Substitutions in a minibinder for N-alpha-acetyltransferase 40

The target was N-alpha-acetyltransferase 40 from Diptera, possibly represented here by a single domain. The site consisted mainly of a short, acidic stretch of loop and helix containing a leucine and an isoleucine, and the binder was a 74-residue minibinder.

Target sequence: MRNQDDLSQGAKQRFVETAARAKNPLESLSYQSYKAPSGEEFKLICRAKSDADSKLLKWAFKLAETNVGPYYKQLKMGWQPKIKAAELNKNWARYLVAQNEKKENVAYAMFRFDMDHGDCVLYCYEMQVAAEYRRKGLGKFIMSTLEDCARLWHLEKVMLTVLNNNEASISFFKQLGYVKDEISPDVLEQADYQIFSKSMLS

Starting binder sequence: SKFSIEVNGQRIEDPKEFAEFLRENLGKKPSEAALKKLKDYLMRQADKQASPESRAEVKEIIEEVYQEALAKLQ

Co-folded model of the target and the binder:
Amino acid sequence: MRNQDDLSQGAKQRFVETAARAKNPLESLSYQSYKAPSGEEFKLICRAKSDADSKLLKWAFKLAETNVGPYYKQLKMGWQPKIKAAELNKNWARYLVAQNEKKENVAYAMFRFDMDHGDCVLYCYEMQVAAEYRRKGLGKFIMSTLEDCARLWHLEKVMLTVLNNNEASISFFKQLGYVKDEISPDVLEQADYQIFSKSMLS
Amino acid sequence: SKFSIEVNGQRIEDPKEFAEFLRENLGKKPSEAALKKLKDYLMRQADKQASPESRAEVKEIIEEVYQEALAKLQ
């Protein structure tokens, strides 16, 4: 039982740095596969950016473009493919990829261990499921795996950004127990997005 | 009056109206981190959106209301 919810900033920074140095931060988790209610099986593979080939990176970008590009185009910020591609290509990026039984990539999350406004967090930058693989529990399974990872590395929260016009994503994360984070943009900022989080400490 | 700041597409030209607007919005923030983040945003908006002749007064009001809100969190 943890009695020190008020961890020092130095301790939080060390948790982040230790997690970020792990080759495979999910290696010690005993659960690496998922069987959907349909009976289909999926395997999760974690790759650091240095182990992500161009085929994976191109696929991840195209899936994000397909899934959320239309939402961006409706917003003041617009769809900016070069910015999205650069984000997905950051040296610190980590990819959690779901593959079907044919070893085809069907879903992924891109995430980072980071400090965020004084909290040590796992920040999920993308979570995308191919359209034909939706409603099989993959999104929930991916997020549950990230939450287990965050707990393993003693991080306080899993955090993510949702676009304000993406009602399906907002509903999905709320059903998983995510709430609007206290550092989410205020209404005065007129941002096109919210920041959601789920505490790992309670 | 020379006082002018644009917030949410609305021009506010009365410093008392602006202070009251800030109290309502800053008073809702649940933590020092959230409060500071909003204050910093408002200071940047003052640099961009306040008239040059009112910018200093706009910033003074933002700081004053921020301190009031911070005190209430403690």
């Amino acid at each position: 039982m943890r009695n020190q919810d008020d961890l020092s900033q130095g301790a939080k920074q060390r948790f982040v740095e230790t997690a970020a140095r792990a080759k495979n931060p999910l290696e010690s988790l005993s659960y690496q596969s998922y069987k959907a209610p349909s009976g289909e099986e999926f395997k999760l593979i974690c790759r650091a950016k240095s182990d992500a080939d161009s085929k994976l990176l191109k696929w991840a970008f195209k899936l994000a473009e397909t899934n959320v590009g239309p939402y961006y185009k409706q917003l003041k910020m617009g769809w900016q493919p070069k910015i999205k591609a650069a984000e997905l290509n950051k040296n610190w990026a980590r990819y959690l990829v779901a593959q079907n039984e044919k070893k085809e990539n069907v879903a992924y999350a891109m995430f980072r261990f980071d400090m965020d406004h004084g909290d040590c967090v796992l920040y999920c930058y993308e979570m995308q499921v191919a359209a034909e693989y939706r409603r099989k529990g993959l999104g929930k399974f991916i997020m549950s795996t990230l939450e287990d990872c965050a707990r393993l590395w003693h991080l306080e929260k899993v955090m993510l950004t949702v676009l304000n016009n993406n009602e399906a994503s907002i509903s999905f994360f709320k059903q998983l127990g995510y709430v609007k984070d206290e550092i989410s943009p205020d209404v005065l900022e007129q941002a096109d997005y919210q920041i959601f989080s789920k505490s790992m400490l309670s | 009056s020379k006082f002018s700041i644009e917030v949410n597409g609305q021009r506010i030209e009365d410093p008392k109206e602006f202070a009251e607007f800030l109290r309502e919005n800053l008073g809702k923030k649940p933590s020092e981190a959230a409060l500071k983040k909003l204050k910093d945003y408002l200071m940047r908006q003052a640099d961009k959106q306040a008239s040059p002749e009112s910018r200093a007064e706009v910033k003074e009001i933002i700081e004053e209301v921020y301190q009031e809100a911070l005190a209430k969190l403690q």

All structures and all effects of sequence changes were inferred by computation, not measured.

The site spanned target residues E182 to Q190, along with H117. In the starting design, binder residues N8, F21, N25, L38 and Y41 gathered around target L188. Binder K29 and K37 formed salt bridges with target D186 and E189, respectively, and binder S31 hydrogen-bonded to target E182. Each variant was made from the running best and compared with it.

K37S+Y41V was a large predicted setback. In the binder's second helix, K37 had lain against target I183, hydrogen-bonded to its backbone and paired with target E189. Binder Y41 had contacted target L188 and E189 and hydrogen-bonded to the L188 backbone. The variant could not be placed reliably on the target. The shorter side chains probably lacked the necessary reach, though their separate effects were unresolved, and the starting design was retained.

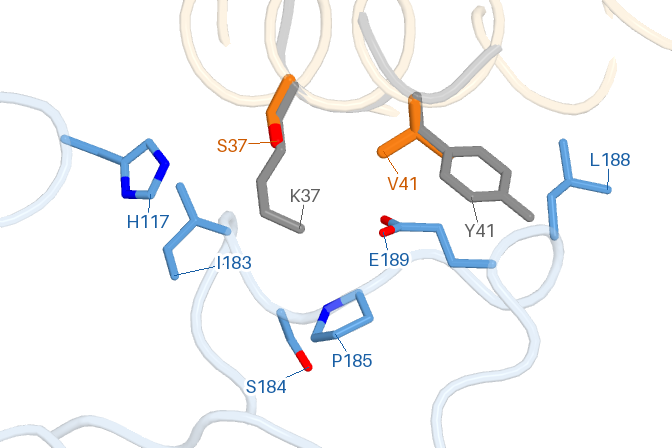
K37S+Y41V laid onto the earlier pose near target I183, L188 and E189, with old side chains in gray, new ones in orange and target residues in blue. Dashes in these pictures mark polar contacts in a single prediction; the text goes by what most predictions agree on, which may be fewer bonds.

With N25H present, the binder's predicted hold on the target tightened, and this variant became the running best. Position 25, in the first helix, rested against target L188 both before and after, so the contacts did not explain the gain. The histidine ring may have offered the leucine a broader surface than the amide had.

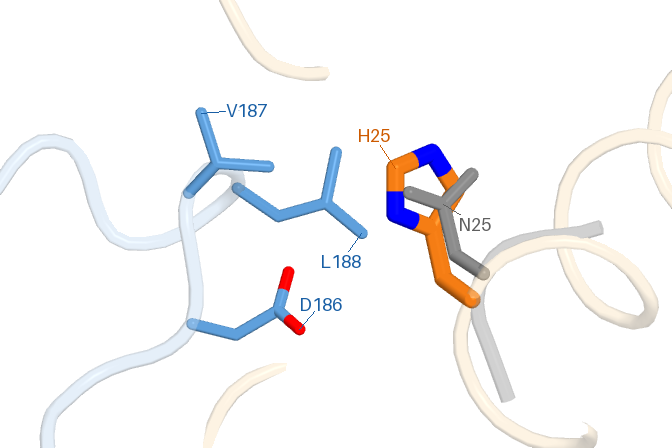
N25H beside target D186, V187 and L188.

N8S+P30K made the binder stickier toward the target in the prediction, and both loop substitutions were carried forward. Binder N8 had touched target L188 and Q190, whereas S8 hydrogen-bonded to the L188 backbone while staying against Q190. Binder P30 had only grazed target E182, but K30 lay against it and made a hydrogen bond through its own backbone, plausibly using the amide hydrogen that proline lacks. Binder V7 also gained contact with L188. Neither substitution could be credited alone.

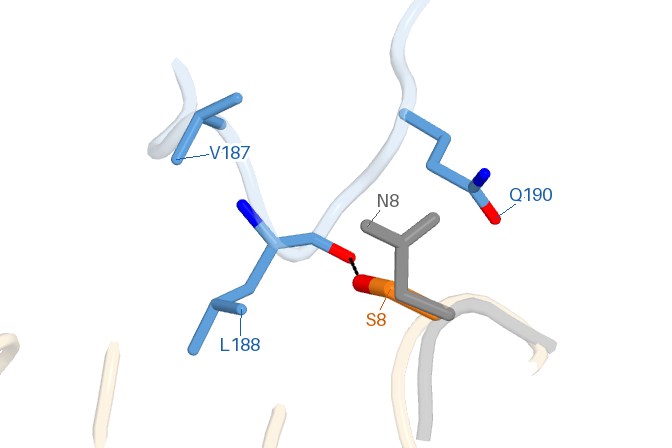
N8S near target V187, L188 and Q190.

For S8E+Y41L, predicted binding was greatly diminished, and no dependable binding arrangement emerged. Binder S8 and Y41 had both hydrogen-bonded to the backbone of target L188. Glutamate brought negative charge toward an acidic site, and leucine removed an aromatic ring, so either could have been responsible.

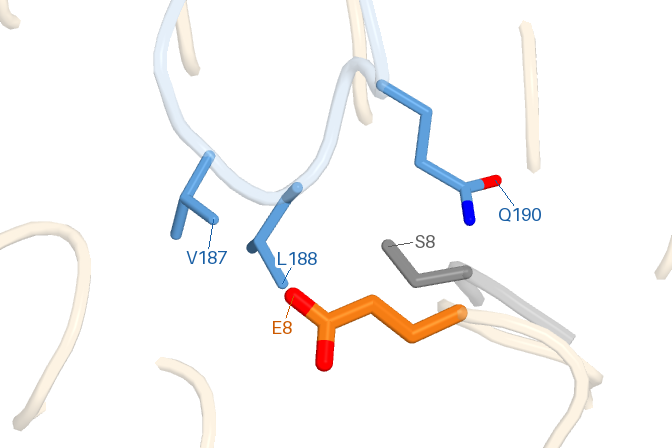
S8E laid onto the earlier pose beside target V187, L188 and Q190.

K37I amounted to a predicted setback. The binder's isoleucine kept contact with target I183 and also reached H117, but gave up the hydrogen bond to the I183 backbone and the salt bridge with E189. Nonpolar contact apparently could not make up for the loss of lysine's charged tip.

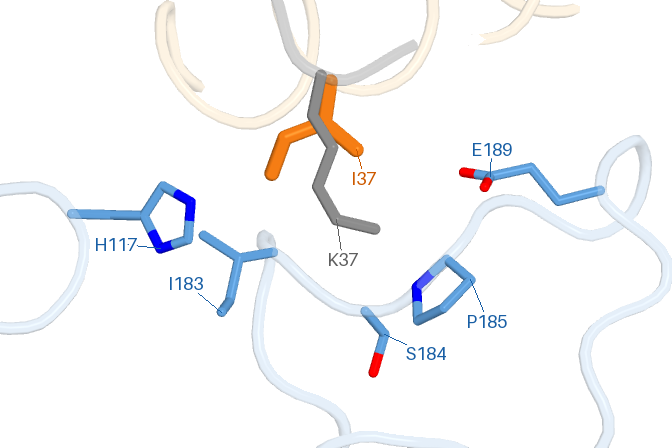
K37I among target H117, I183 and E189.

With S8G in place, the binder's modelled grip stayed about the same, and the running best kept serine. Glycine lost the hydrogen bond to the backbone of target L188 and only brushed L188 and Q190. This suggested that the serine side chain contributed little, or that the added freedom of the loop offset its loss.

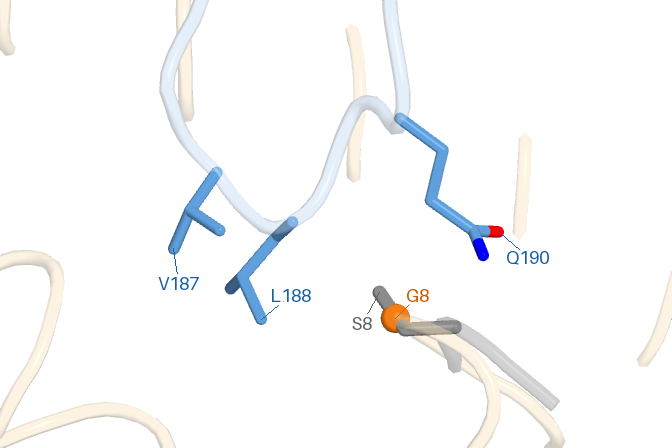
S8G alongside target V187, L188 and Q190.

K37Y was predicted to leave the binder far less sticky, with no trustworthy placement on the target. Tyrosine could not reproduce the salt bridge from binder K37 to target E189. Its bulky ring may also have fitted poorly beside target I183, which would account for a heavier penalty than isoleucine had incurred.

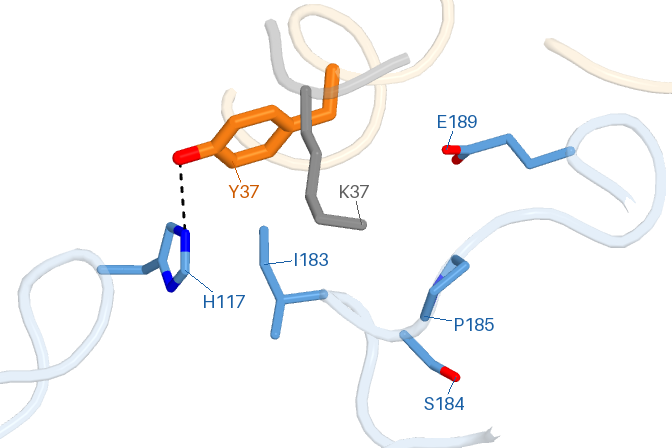
K37Y near target H117, I183 and E189.

In the F21L variant, computed binding was enhanced, and it became the running best. Leucine in the binder's first helix met target L188, as phenylalanine had. Elsewhere, binder H25 now lay against target D186 and hydrogen-bonded to it, while binder S8 lost its hydrogen bond to the L188 backbone. The smaller hydrophobic side chain may have let the helix settle where H25 could reach the aspartate.

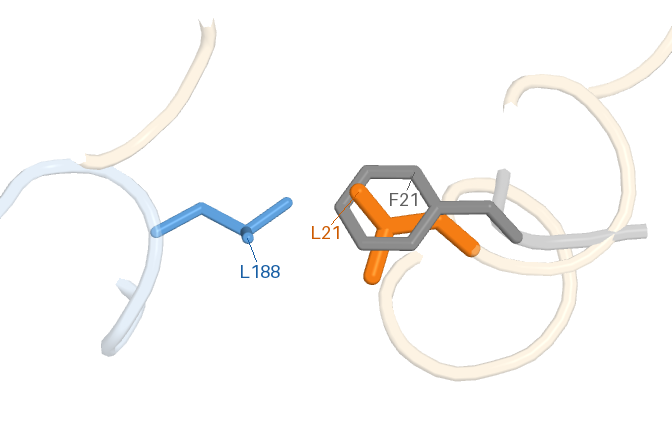
F21L beside target L188.

H25I came out as a major setback in the prediction. Isoleucine still touched target L188 but lost the histidine's contact and hydrogen bond with target D186. Binder L21 also came away from L188, and binder S8 exchanged its packing against L188 and Q190 for a hydrogen bond to the L188 backbone. A branched, nonpolar residue seemed ill suited to a position between a leucine and a carboxylate.

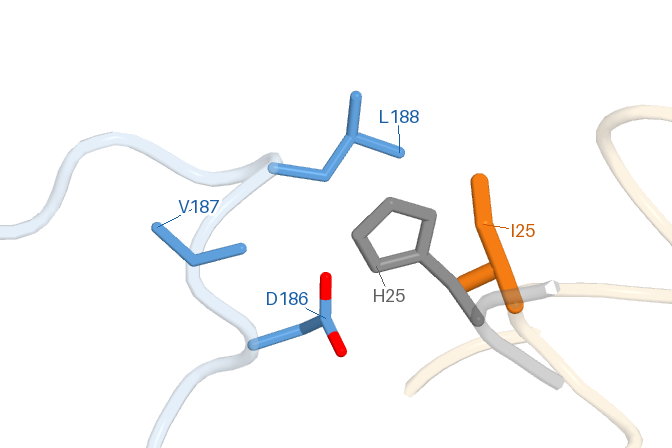
H25I with target D186, V187 and L188.

When K39R+Y41F was introduced, the expected hold on the target was about the same, and neither substitution was kept. Position 39, in the binder's second helix, made no consistent target contact as lysine or arginine. Binder Y41 by this stage touched only target E189, while F41 touched both L188 and E189. The tyrosine hydroxyl appeared dispensable, although this variant did not isolate it.

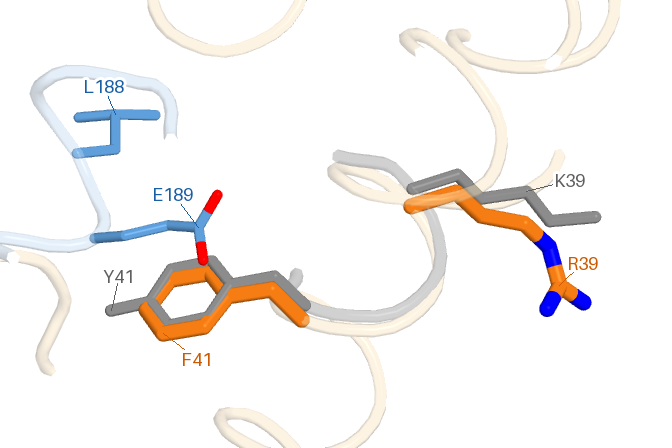
K39R+Y41F with target L188 and E189.

L38K rendered the binder much less sticky in the model, and its position on the target became uncertain. Binder L38, in the second helix, had rested against target D186. Although lysine might seem a natural partner for aspartate, binder K29 already paired with that residue, and the leucine's nonpolar bulk was probably needed to support the interface or the binder's own fold.

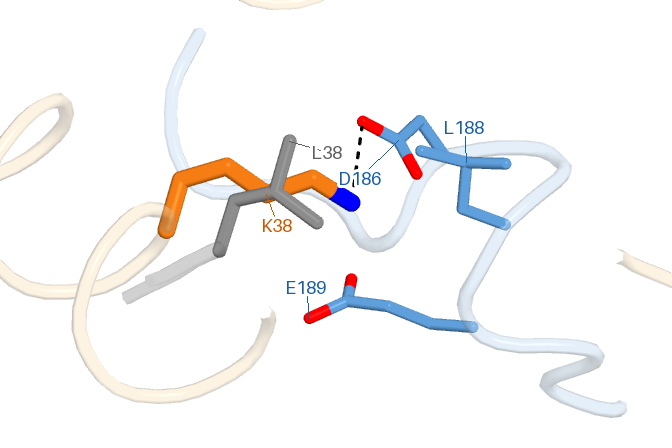
L38K near target D186, L188 and E189.

For Y41L on its own, predicted binding fell sharply. Leucine still contacted target E189, but the salt bridge between binder K37 and E189 disappeared. Binder S8 also shifted from packing against target L188 to hydrogen-bonding with its backbone. The flat ring at position 41 may have helped keep the glutamate within reach of K37, one helical turn away.

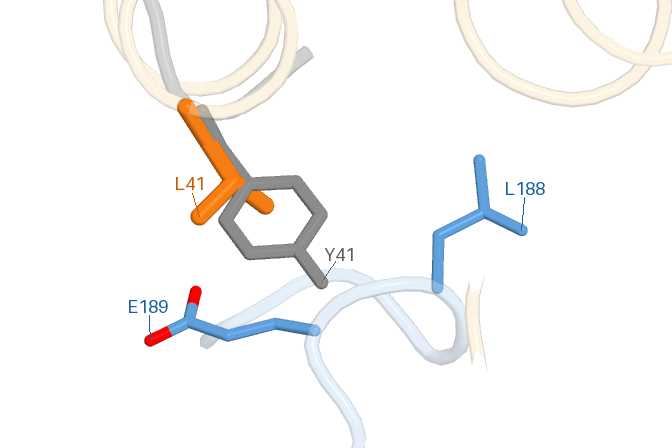
Y41L beside target L188 and E189.

L38R+Y41H was a severe computed setback and yielded no reliable complex. Binder L38 and Y41 had lain against target D186 and E189, respectively, and both became more polar. The outcome was consistent with the poor tolerance of charge seen in L38K, but the histidine's share could not be separated out.

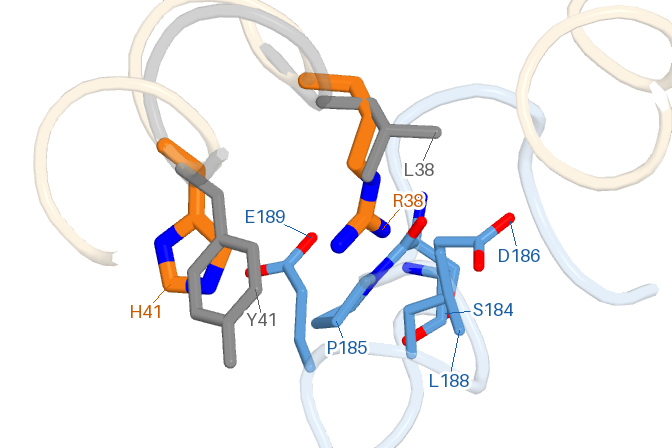
L38R+Y41H laid onto the earlier pose near target D186, L188 and E189.

With Y41R present, the predicted hold loosened greatly. Arginine lay against target E189 without forming a salt bridge, and binder K37 lost its own bridge to that glutamate. Binder S8 again traded packing against target L188 for a hydrogen bond to its backbone. The resemblance to Y41L suggested that ring shape mattered more here than complementary charge.

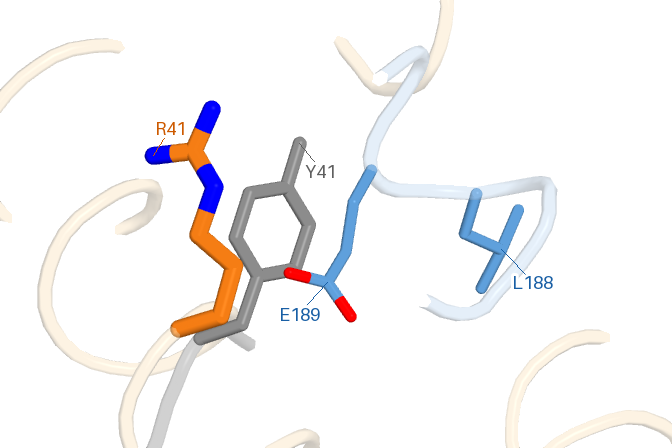
Y41R next to target L188 and E189.

V7M+K29R was predicted to make the binder less sticky. V7, in the binder's first strand, had sat against target L188, which methionine scarcely reached. In the loop, R29 preserved the salt bridge with target D186 but lacked the close packing of K29. Binder S8 also switched from packing against L188 to bonding with its backbone. A poorer fit at either substituted position could have caused the decline.

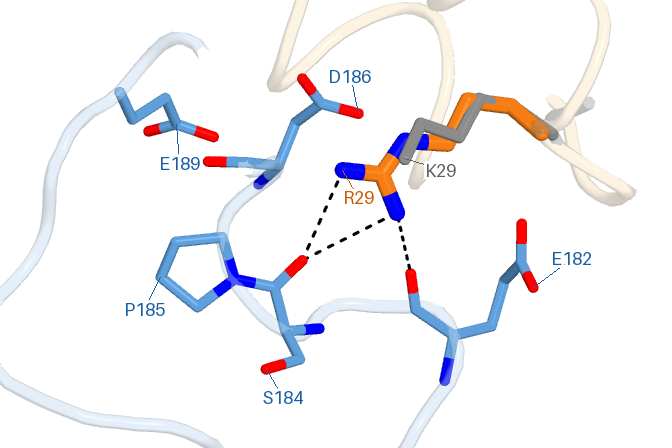
K29R near target E182, D186 and E189.

In the K30R variant, modelled binding was roughly preserved, and lysine stayed in the running best. Arginine retained the hydrogen bond from the binder backbone to target E182 and added a salt bridge with the same residue. The extra pairing brought no evident benefit, perhaps because water competed for these charged groups.

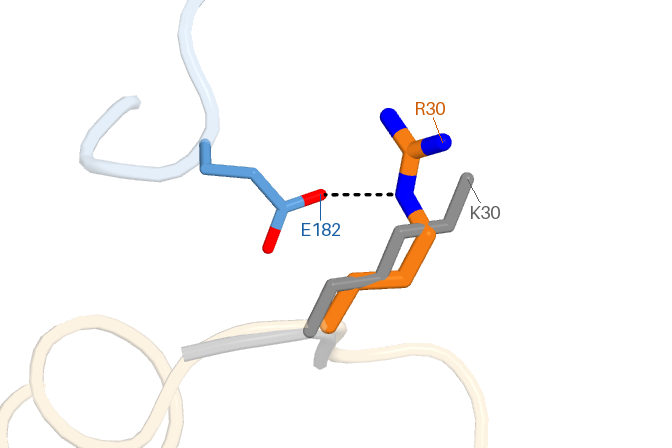
K30R beside target E182.

L21A registered as a predicted setback. Alanine had no lasting contact with the target, whereas binder L21 had touched target L188. Binder S8 also gave up its packing against L188 for a hydrogen bond to that residue's backbone. Taken with F21L, this pointed to a preferred size at position 21, with phenylalanine larger than ideal and alanine too short.

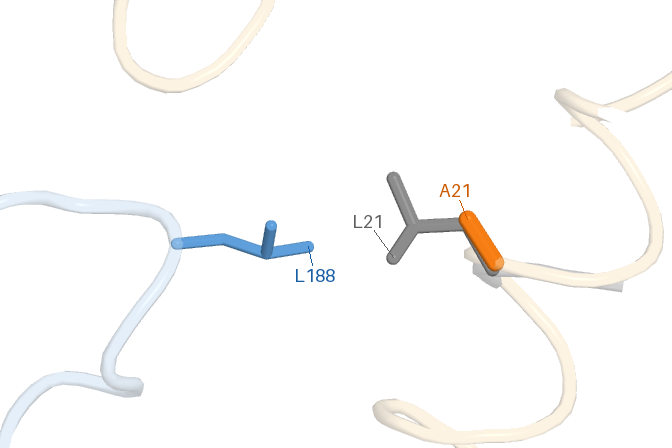
L21A with target L188.

With Y41F alone, the binder's expected hold remained about the same, and the running best kept tyrosine. Phenylalanine maintained contact with target E189 and added contact with L188. Set against the leucine and arginine variants, this implied that the aromatic ring was the useful part of binder Y41 and that the hydroxyl added little.

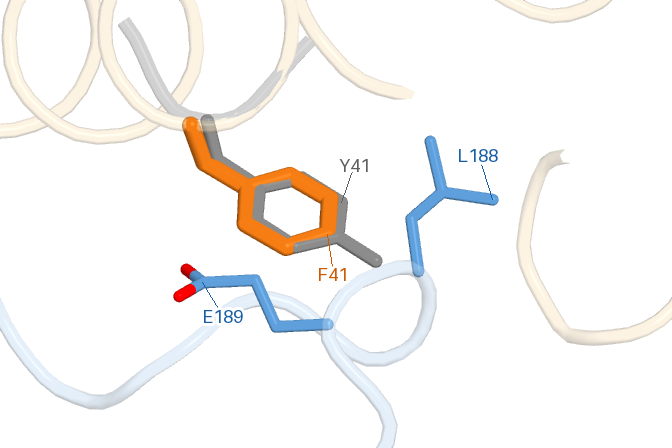
Y41F alongside target L188 and E189.

The best design overall carried N8S+F21L+N25H+P30K. It ranked far above the starting design in the predictions, and its interface was modelled with confidence.

Final binder sequence: SKFSIEVSGQRIEDPKEFAELLREHLGKKKSEAALKKLKDYLMRQADKQASPESRAEVKEIIEEVYQEALAKLQ

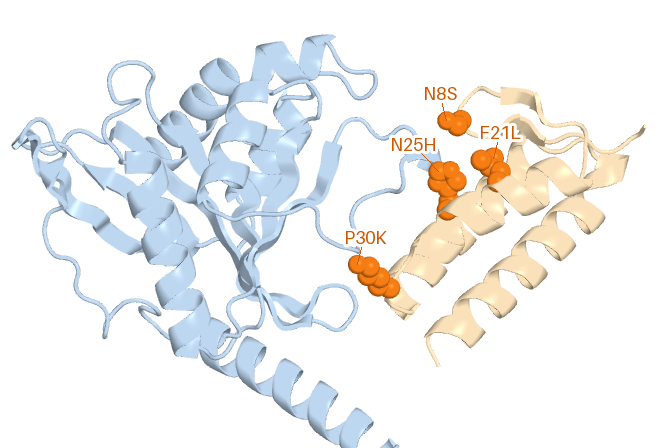
The whole final complex, with the target in pale blue, the binder in pale orange and the side chains of N8S+F21L+N25H+P30K as orange spheres.

Overall, the predictions favored a binder that fitted closely around target L188 and met the neighboring acidic residues with well-placed polar groups. Binder V7, S8, L21 and H25 surrounded L188. Position 21 did best with a medium-sized hydrophobic side chain, and position 25 with a histidine that could also hydrogen-bond to target D186. Binder K29 paired with D186, and the backbone at position 30 bonded to target E182 with either lysine or arginine present. On the second helix, the preferred residues were lysine at 37 for target I183 and E189, leucine at 38 against D186, and tyrosine or phenylalanine at 41 against E189.

The predictions tolerated glycine at binder position 8 but disfavored alanine at 21, isoleucine at 25, uncharged replacements at 37, positive charge at 38, nonaromatic replacements at 41 and the combination V7M+K29R. Despite the acidity of the site, new positive charges at 38 or 41 lowered predicted binding, so shape and placement appeared to count for more than net charge.